A glutamate close to the C terminus of 4a-hydroxytetrahydrobiopterin dehydratase from Spirochaetota is held between two arginines, one from each chain of the starting antibody Fv. All structures and binding changes described here are computed, and none has been confirmed by measurement.

Target sequence: MKENNLSTKTCKPCEGTEKPLGKIEVTNFFNSLEGWVLTNEETLLYREYKMKNFMEAIDFINMIAKIAEEQGHHPDLHLINYKFLKIELSTHTIGGLSQNDFIMAAKINEIL

Starting Fv: VH: EVQLVQSGAEVKKPGASVKVSCKASGYTFENYYIHWVRQAPGQGLEWMGRINFDSGATNYAQKFQGRVTMTRDTSISTAYMELSRLRSDDTAVYYCARAMLAYWGQGTLVTVSS VL: QSVLTQPPSVSEAPRQRVTISCSGSSSISDDGSYHWYQQLPGKAPKLLIYYNRNRSAGVSDRFSGSKSGTSASLAISGLQSEDEADYYCAAWTDDNNARVFGGGTKLTVL

Co-folded model of the target and the binder:
């Protein structure tokens, strides 16, 4: 039985009949994911990073941005007080979480 | 600028253990993995495992299960890799790396000979 | 038993283009991601390409990556003598969350 490694997966466009992940699916994906917080009634993932300085935060953001553009799935990025970064993931078109949110979170985890 | 500075070269006998250190500067240890990769003379790169510096959780390549131990000391920003029951084919340069293996230490030559 | 297979060597003339292949075994997912590293003689490896196509900071646009199924390619255009190096592909396996490297390809610029 293969271990689930979401960071190796590719994000896929939502189809017109897609719905948010169910509670069991969310629980399974979330349990394999280090460092993220599940909130807003399981419709939002976020992770906060305290960077060393502004330029390290920008470099990290730029790596995230390149991955997000390739994958076609974009997080919200909040850099506050020059070195505090909050990353939020959700799938707005379905009003909740999709597998893409967890795939992006796993890929982001591999950057640092 | 991120720097990973490793401990110096070591010469060991078969059956011994070696512990290589990797000290990071210019980066917070609270947000990253440290990977260990080795390279035997004239050979390719071989991933040994990684440690989550925040939690201490580890993942080891199956080849090294039972012989490798990766630890860290957050108070001095240092990761460690210990390889036990050394044999001659463990002779290699041992690297630490982080950030999807983007930033590498200078390497530590470990020579195992009788 | 190599999970990622690369040719041992390639060579090409200055200013020309070369492609280095990386073939994944069945243990690499069709939707997996490949990364590429350059290792100059006597130096630690350097990340060139991450997640198939993304160039690392400071990497020339002469380097490009692509993927088709479980195969990946690194292309280097406008070859320069400074490109002589060993090149490694890497990927995560589906099991054990292990990262694997290909055997490496020595590039010679003649």
């Amino acid at each position: 039985m293969k271990e689930n490694n979401l960071s190796t997966k590719t994000c896929k466009p939502c189809e017109g009949t897609e719905k948010p992940l169910g509670k069991i699916e969310v629980t399974n994906f979330f349990n394999s994911l280090e460092g993220w917080v599940l909130t807003n009634e399981e419709t939002l993932l976020y992770r906060e990073y305290k960077m060393k300085n502004f330029m390290e935060a920008i470099d990290f953001i730029n790596m995230i941005a390149k991955i997000a553009e390739e994958q076609g799935h974009h997080p919200d990025l909040h850099l506050i007080n020059y070195k505090f970064l909050k990353i939020e993931l959700s799938t707005h078109t379905i009003g909740g979480l999709s597998q893409n949110d967890f795939i992006m979170a796993a890929k982001i985890n591999e950057i640092l | 600028e991120v720097q990973l500075v490793q401990s110096g070269a070591e010469v060991k006998k078969p059956g011994a253990s070696v512990k290589v250190s990797c000290k990071a500067s210019g980066y917070t240890f609270e947000n990253y993995y440290i990977h260990w990769v080795r390279q035997a003379p004239g050979q390719g790169l071989e991933w040994m495992g990684r440690i989550n510096f925040d939690s201490g959780a580890t993942n080891y390549a199956q080849k090294f299960q039972g012989r490798v131990t990766m630890t860290r000391d957050t108070s001095i920003s240092t990761a460690y890799m210990e390889l036990s029951r050394l044999r001659s084919d463990d002779t290699a340069v041992y690297y630490c790396a982080r950030a999807m293996l983007a930033y590498w230490g200078q390497g530590t030559l470990v020579t195992v000979s009788s | 038993q190599s999970v990622l297979t690369q040719p041992p060597s390639v060579s090409e003339a200055p200013r020309q283009r070369v492609t280095i292949s990386c073939s994944g075994s069945s243990s690499i997912s069709d939707d997996g991601s490949y990364h590429w590293y350059q290792q100059l003689p006597g130096k630690a490896p350097k990340l060139l390409i991450y997640y198939n196509r993304n160039r690392s900071a400071g990497v020339s646009d002469r380097f490009s990556g692509s993927k088709s199924g479980t195969s990946a390619s690194l292309a280097i255009s406008g070859l320069q003598s400074e490109d002589e190096a060993d090149y490694y592909c890497a990927a995560w396996t589906d099991d054990n969350n292990a990262r694997v490297f290909g055997g490496g390809t020595k590039l010679t610029v003649l």

Numbering is sequential along each chain. Antibody residues are marked VH or VL, and unmarked residues belong to the target. The glutamate is Glu110, and its partners are VH Arg50 and VL Arg99. Nearby, VH meets Glu34 and the terminal Leu112, while VL lies against the helix bearing Met63, Lys66, Ile67 and Glu70.

## Variant 1: VH 26 and VL 50, 51, 54

In our computational screen, arginine in place of VH Gly26, with asparagine, glutamate and threonine in place of VL Tyr50, Tyr51 and Asn54, is predicted to leave binding about unchanged. The Fv, however, docks differently. The tyrosines' packing on Met63 and Ile67 is gone. VL Glu51 pairs with Arg47 but sits near the like-charged Glu34, to which VL Thr54 hydrogen-bonds. VH Arg26 and VL Asn50 find no lasting partner. The starting design remains the parent sequence.

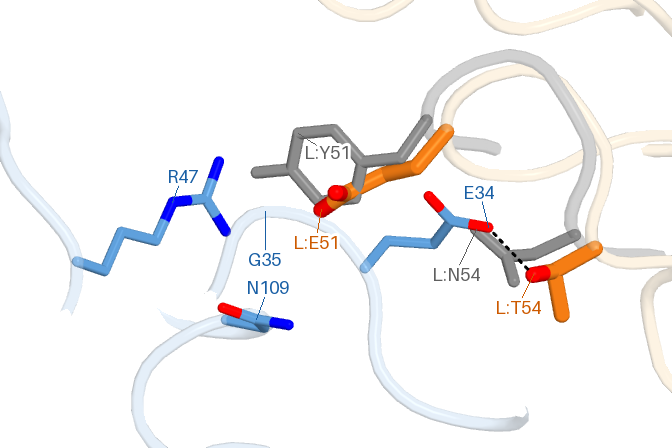
VL Glu51 and Thr54 near Glu34 and Arg47, with the old binder overlaid on the new pose; old side chains are gray, new ones orange and target residues blue. Throughout, dashed lines are the polar contacts of just the one model drawn; the text counts only contacts that most of the models share.

## Variant 2: VH 27, 28, 31 and VL 55

Carrying asparagine, tyrosine and aspartate in place of VH Tyr27, Thr28 and Asn31, and aspartate in place of VL Arg55, the modelled complex appears far less stable than the parent's. No reliable binding mode emerges. In the parent, VH Tyr27 rests on Glu56, VH Asn31 on Tyr49, and the VL Arg55 backbone bonds to Lys66. Which substitution matters is unresolved.

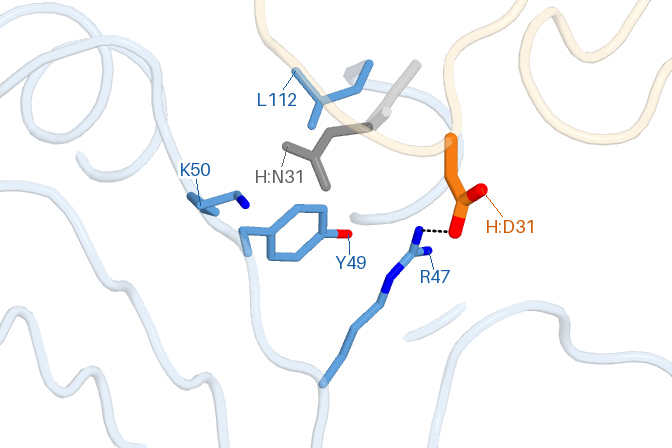
Aspartate in place of VH Asn31, with Arg47, Tyr49 and Lys50.

## Variant 3: VH 50 and VL 26, 33, 54

Threonine in place of VH Arg50, glycines in place of VL Ser26 and Ser33, and aspartate in place of VL Asn54 appear strongly detrimental to predicted binding. The Fv's placement is uncertain. Threonine cannot reproduce the salt bridge to Glu110, and aspartate would bring negative charge to Glu70, formerly the asparagine's hydrogen-bond partner. Either could contribute.

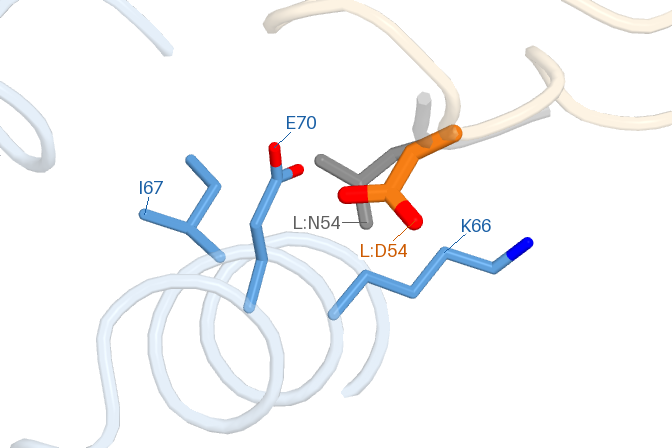
Aspartate in place of VL Asn54, with Lys66, Ile67 and Glu70.

## Variant 4: VH 26, 27 and VL 31, 99

Phenylalanine and tryptophan in place of VH Gly26 and Tyr27, with serine and lysine in place of VL Asp31 and Arg99, are predicted to weaken binding greatly. Without a dependable model, explanations are tentative: the larger rings may crowd Lys52 and Glu56, serine removes a negative charge beside Lys9, and lysine may hold Glu110 less well than arginine.

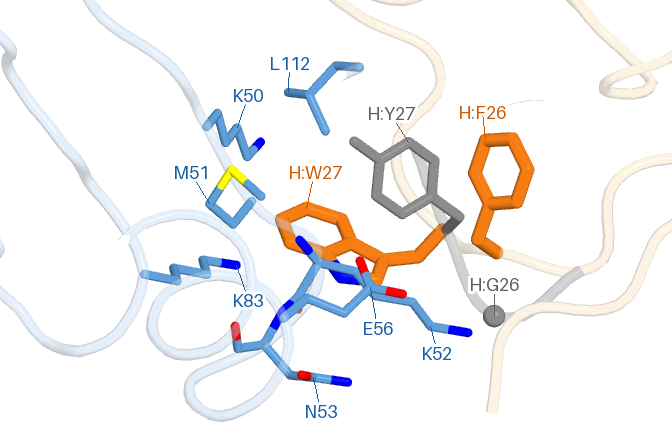
VH Phe26 and Trp27 overlaid on the earlier design's pose, near Lys52 and Glu56.

## Variant 5: VH 99, 100 and VL 31, 32

With glycine and leucine in place of VH Ala99 and Met100, and glutamate and isoleucine in place of VL Asp31 and Gly32, the modelled complex appears more stable than the parent's. In CDR-H3, VH Gly99 stays at the edge of contact, while VH Leu100 retains the packing on Glu110 and Ile111 and adds a main-chain hydrogen bond with Glu110. In CDR-L1, the longer VL Glu31 forms salt bridges with Lys9 and Lys12, and VL Ile32 covers Thr8, which glycine only grazed. The gain cannot be apportioned, and all four substitutions enter the parent sequence.

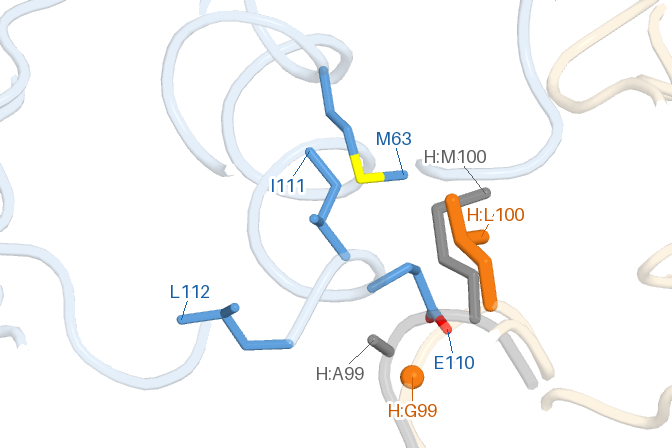
VH Gly99 and Leu100 beside Glu110, Ile111 and Leu112.

## Variant 6: VH 53 and VL 54

Isoleucine in place of VH Phe53 and phenylalanine in place of VL Asn54 appear inconsequential for predicted binding. Neither residue at VH 53 engages the target. The new VL ring extends the packing from Lys66 to Glu70, and VL Glu31 gains a bond to the Thr10 backbone. Losses, including the Lys12 salt bridge and the main-chain bond of VH Leu100, may offset this. The parent stays.

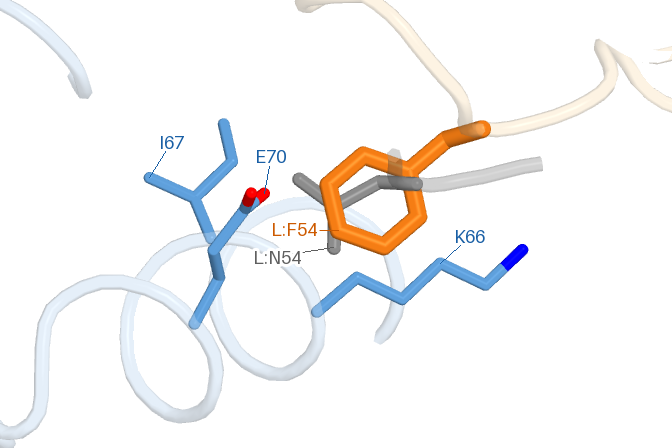
Phenylalanine in place of VL Asn54, with Lys66, Ile67 and Glu70.

## Variant 7: VH 50 and VL 50

In our computational screen, lysine in place of VH Arg50 and tryptophan in place of VL Tyr50 are predicted to weaken binding. The tryptophan, a framework residue, reaches Lys66 as well as Met63 and Ile67, but VL Ser33 and Tyr51 lose their hydrogen bonds to Lys107. The lysine keeps arginine's charge yet loses Glu110, suggesting that the reach and shape of the guanidinium group matter.

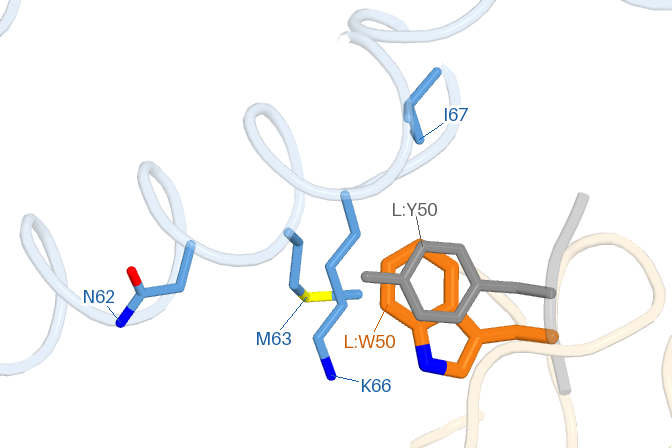
Tryptophan in place of VL Tyr50, with Met63, Lys66 and Ile67.

## Variant 8: VL 92

Carrying isoleucine in place of VL Trp92, the modelled complex appears about as stable as the parent's. The smaller CDR-L3 side chain still packs against Glu110, so an aromatic ring seems unnecessary there. Links to Lys12 and Lys107 lapse elsewhere, and the substitution is not adopted.

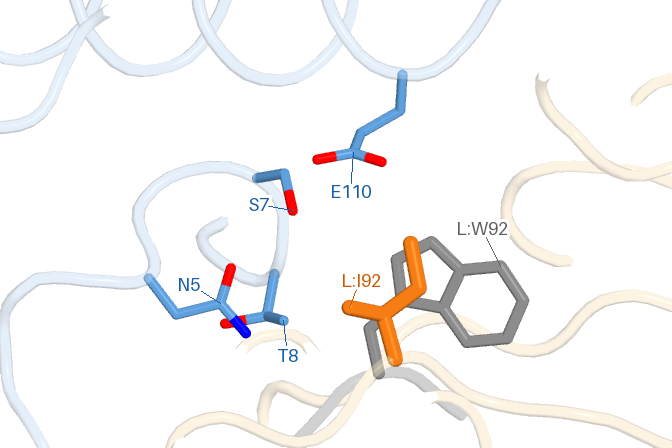
Isoleucine in place of VL Trp92, with Thr8 and Glu110.

## Variant 9: VH 33, 98 and VL 50, 51

Phenylalanine and asparagine in place of VH Tyr33 and Arg98, with alanine and isoleucine in place of VL Tyr50 and Tyr51, appear highly detrimental to predicted binding. No convincing complex forms in the model. The variant removes both the VH hydroxyl that bonds to Glu34 and the VL rings that cover Met63 and Ile67, plausibly loosening both chains at once.

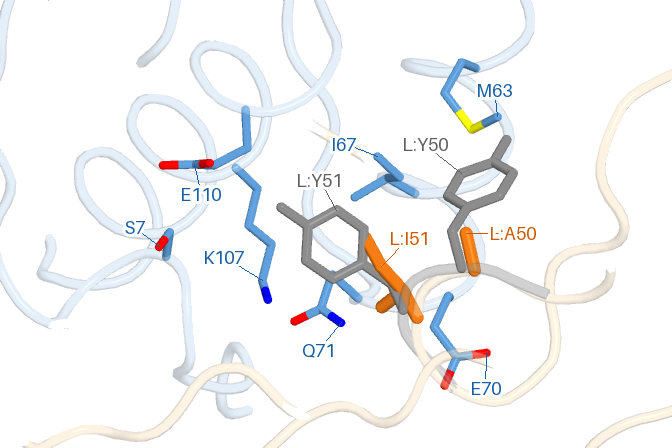
VL Ala50 and Ile51 with Met63, Ile67 and Lys107.

## Variant 10: VH 57, 102 and VL 54, 92

Lysine and leucine in place of VH Ala57 and Ala102, with phenylalanine and isoleucine in place of VL Asn54 and Trp92, are predicted to strengthen binding. The VL residues pack as in variants 6 and 8, neither of which improved on the parent. VH Lys57 only skirts Glu34, though its charge is complementary, and VH Leu102 makes no persistent contact. Backbone bonds with Ile111, Lys52 and Thr10 appear, while links to Lys12 and Lys107 disappear. No single cause stands out, and all four are carried forward.

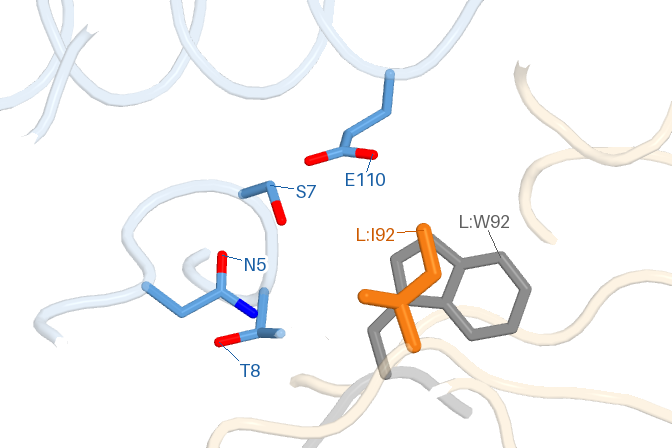
Isoleucine in place of VL Trp92, with Asn5, Thr8 and Glu110.

## Variant 11: VH 28, 32

With serine and glycine in place of VH Thr28 and Tyr32, the modelled complex appears more stable than the parent's. Both CDR-H1 positions make only glancing contact before and after, and VH Glu1 loses its bond to Lys52, so the contacts do not explain the gain. Smaller residues may let the loop settle more easily. Both join the parent sequence.

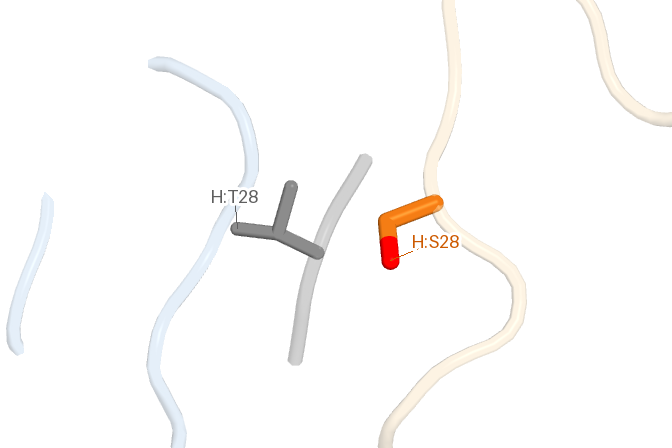
Serine in place of VH Thr28, with the old binder overlaid on the new pose and no target residue near enough to draw.

## Variant 12: VH 32 and VL 55

Leucine in place of VH Gly32 and glutamate in place of VL Arg55 appear detrimental to predicted binding. Leucine adds packing on Leu112, but its neighbours let go: VH Asn31 loses Tyr49 and Lys50, and VH Tyr33 loses its main-chain bond with Leu112. VL 55 remains marginal to Lys66 despite the charge reversal.

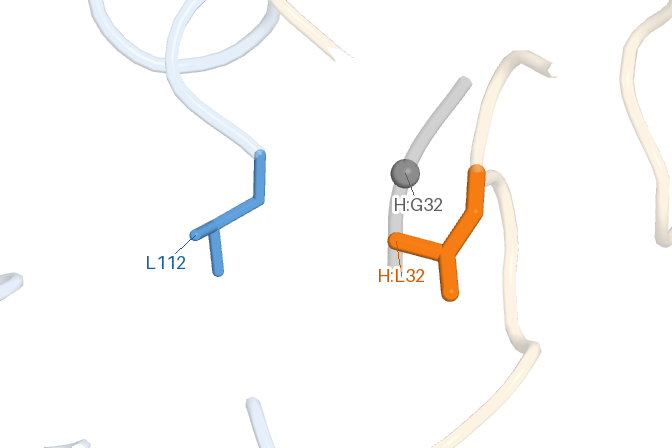
Leucine in place of VH Gly32, beside Leu112.

## Variant 13: VH 32, 101 and VL 53, 94

In our computational screen, tyrosine and methionine in place of VH Gly32 and Leu101, with lysine and alanine in place of VL Arg53 and Asp94, are predicted to weaken binding. VL Lys53 preserves the salt bridge to Glu70, and VH 101 stays out of contact. VL Ala94 gives up the hydrogen bond to Thr8. Despite new contacts elsewhere, VH Asn31 and Tyr33 suffer the same losses as in variant 12, suggesting that bulk at VH 32 disturbs this version of the loop.

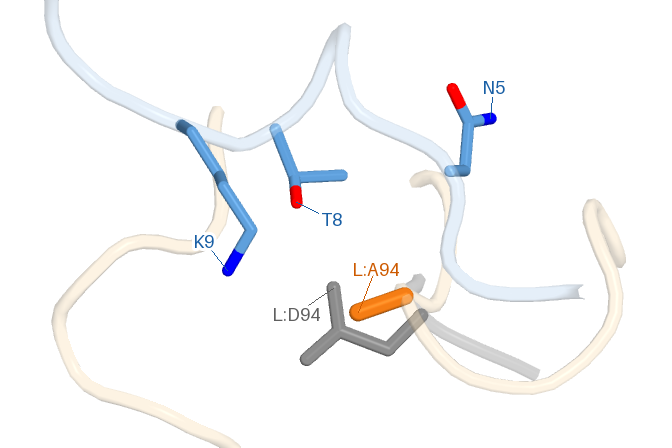
Alanine in place of VL Asp94, with Asn5, Thr8 and Lys9.

## Variant 14: VH 53

Carrying only isoleucine in place of VH Phe53, the modelled complex appears more stable than the parent's. This CDR-H2 position still has no steady contact, so the effect is presumably indirect. VH Ser28 now packs on Met51 and hydrogen-bonds to Glu56, while VH Asn31 releases Arg47. The same substitution brought no net gain in variant 6, so its value seems to depend on context. It is retained.

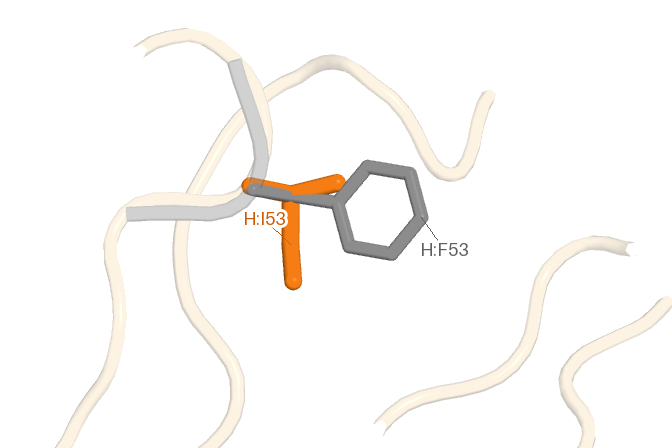
Isoleucine in place of VH Phe53, with no target residue near enough to draw.

## Variant 15: VH 32, 52

Leucine and proline in place of VH Gly32 and Asn52 appear detrimental to predicted binding. Leucine again packs on Leu112. Proline cannot donate asparagine's hydrogen bond to Glu34, and VH Tyr33 and Lys57 also lose that glutamate, while VH Ser28 loses its bond to Glu56. New bonds, including one from VH Ser55 to Glu34, apparently do not compensate.

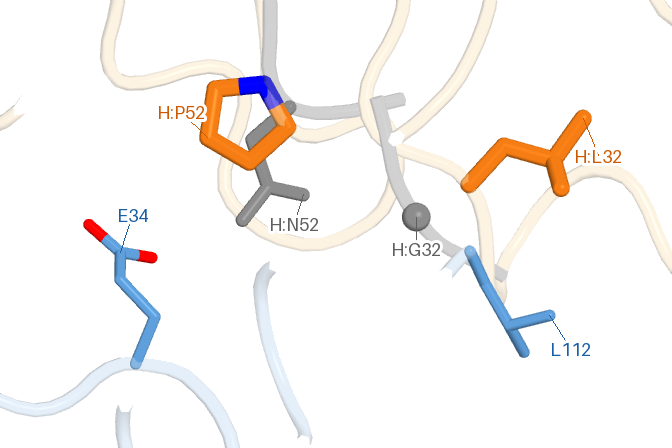
VH Leu32 and Pro52 with Glu34 and Leu112.

## What the target asks of a binder

The best design overall is variant 14, predicted to bind far better than the starting Fv.

Final Fv: VH: EVQLVQSGAEVKKPGASVKVSCKASGYSFENGYIHWVRQAPGQGLEWMGRINIDSGKTNYAQKFQGRVTMTRDTSISTAYMELSRLRSDDTAVYYCARGLLLYWGQGTLVTVSS VL: QSVLTQPPSVSEAPRQRVTISCSGSSSISDEISYHWYQQLPGKAPKLLIYYNRFRSAGVSDRFSGSKSGTSASLAISGLQSEDEADYYCAAITDDNNARVFGGGTKLTVL

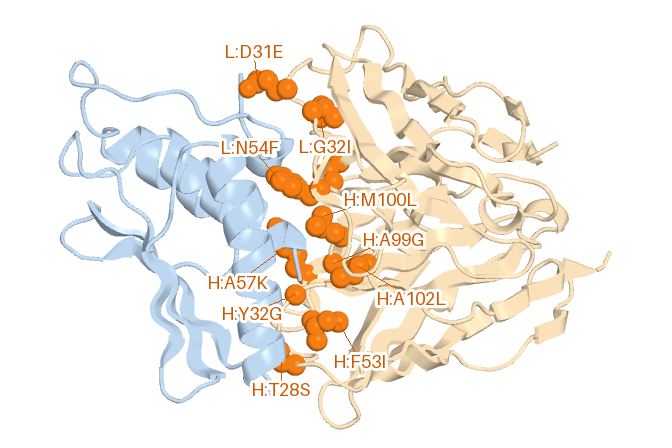
The final complex, with the target pale blue, the binder pale orange and side chains that differ from the start as orange spheres.

The predictions favor complementary partners for the target's glutamates. Glu110 takes arginines at VH 50 and VL 99. Glu34 takes hydrogen-bond donors at VH Tyr33 and Asn52 and a positive charge at VH Lys57. Glu56 pairs with VH Arg98 and Ser28, and Glu70 with VL Arg53. Near the N terminus, acidic VL Glu31 and Asp94 meet Lys9 and Thr8, respectively.

Nonpolar packing and backbone bonds complete the modelled interface. VH Leu100 and Tyr33 pair with the main chain of the C terminus, and VH Asn31 with that of Lys50. VL Tyr50, Tyr51 and Phe54 cover the helix from Met63 to Glu70, VL Ile32 covers Thr8, and either isoleucine or tryptophan serves at VL 92. In the final setting, the predictions also favor glycine at VH 32 and isoleucine at VH 53.

They argue against replacing the arginines around Glu110, removing the donors around Glu34, or putting bulk back at VH 32, although each of these changes is tested only alongside others. Added packing at one position is no predicted advantage when the surrounding polar contacts give way.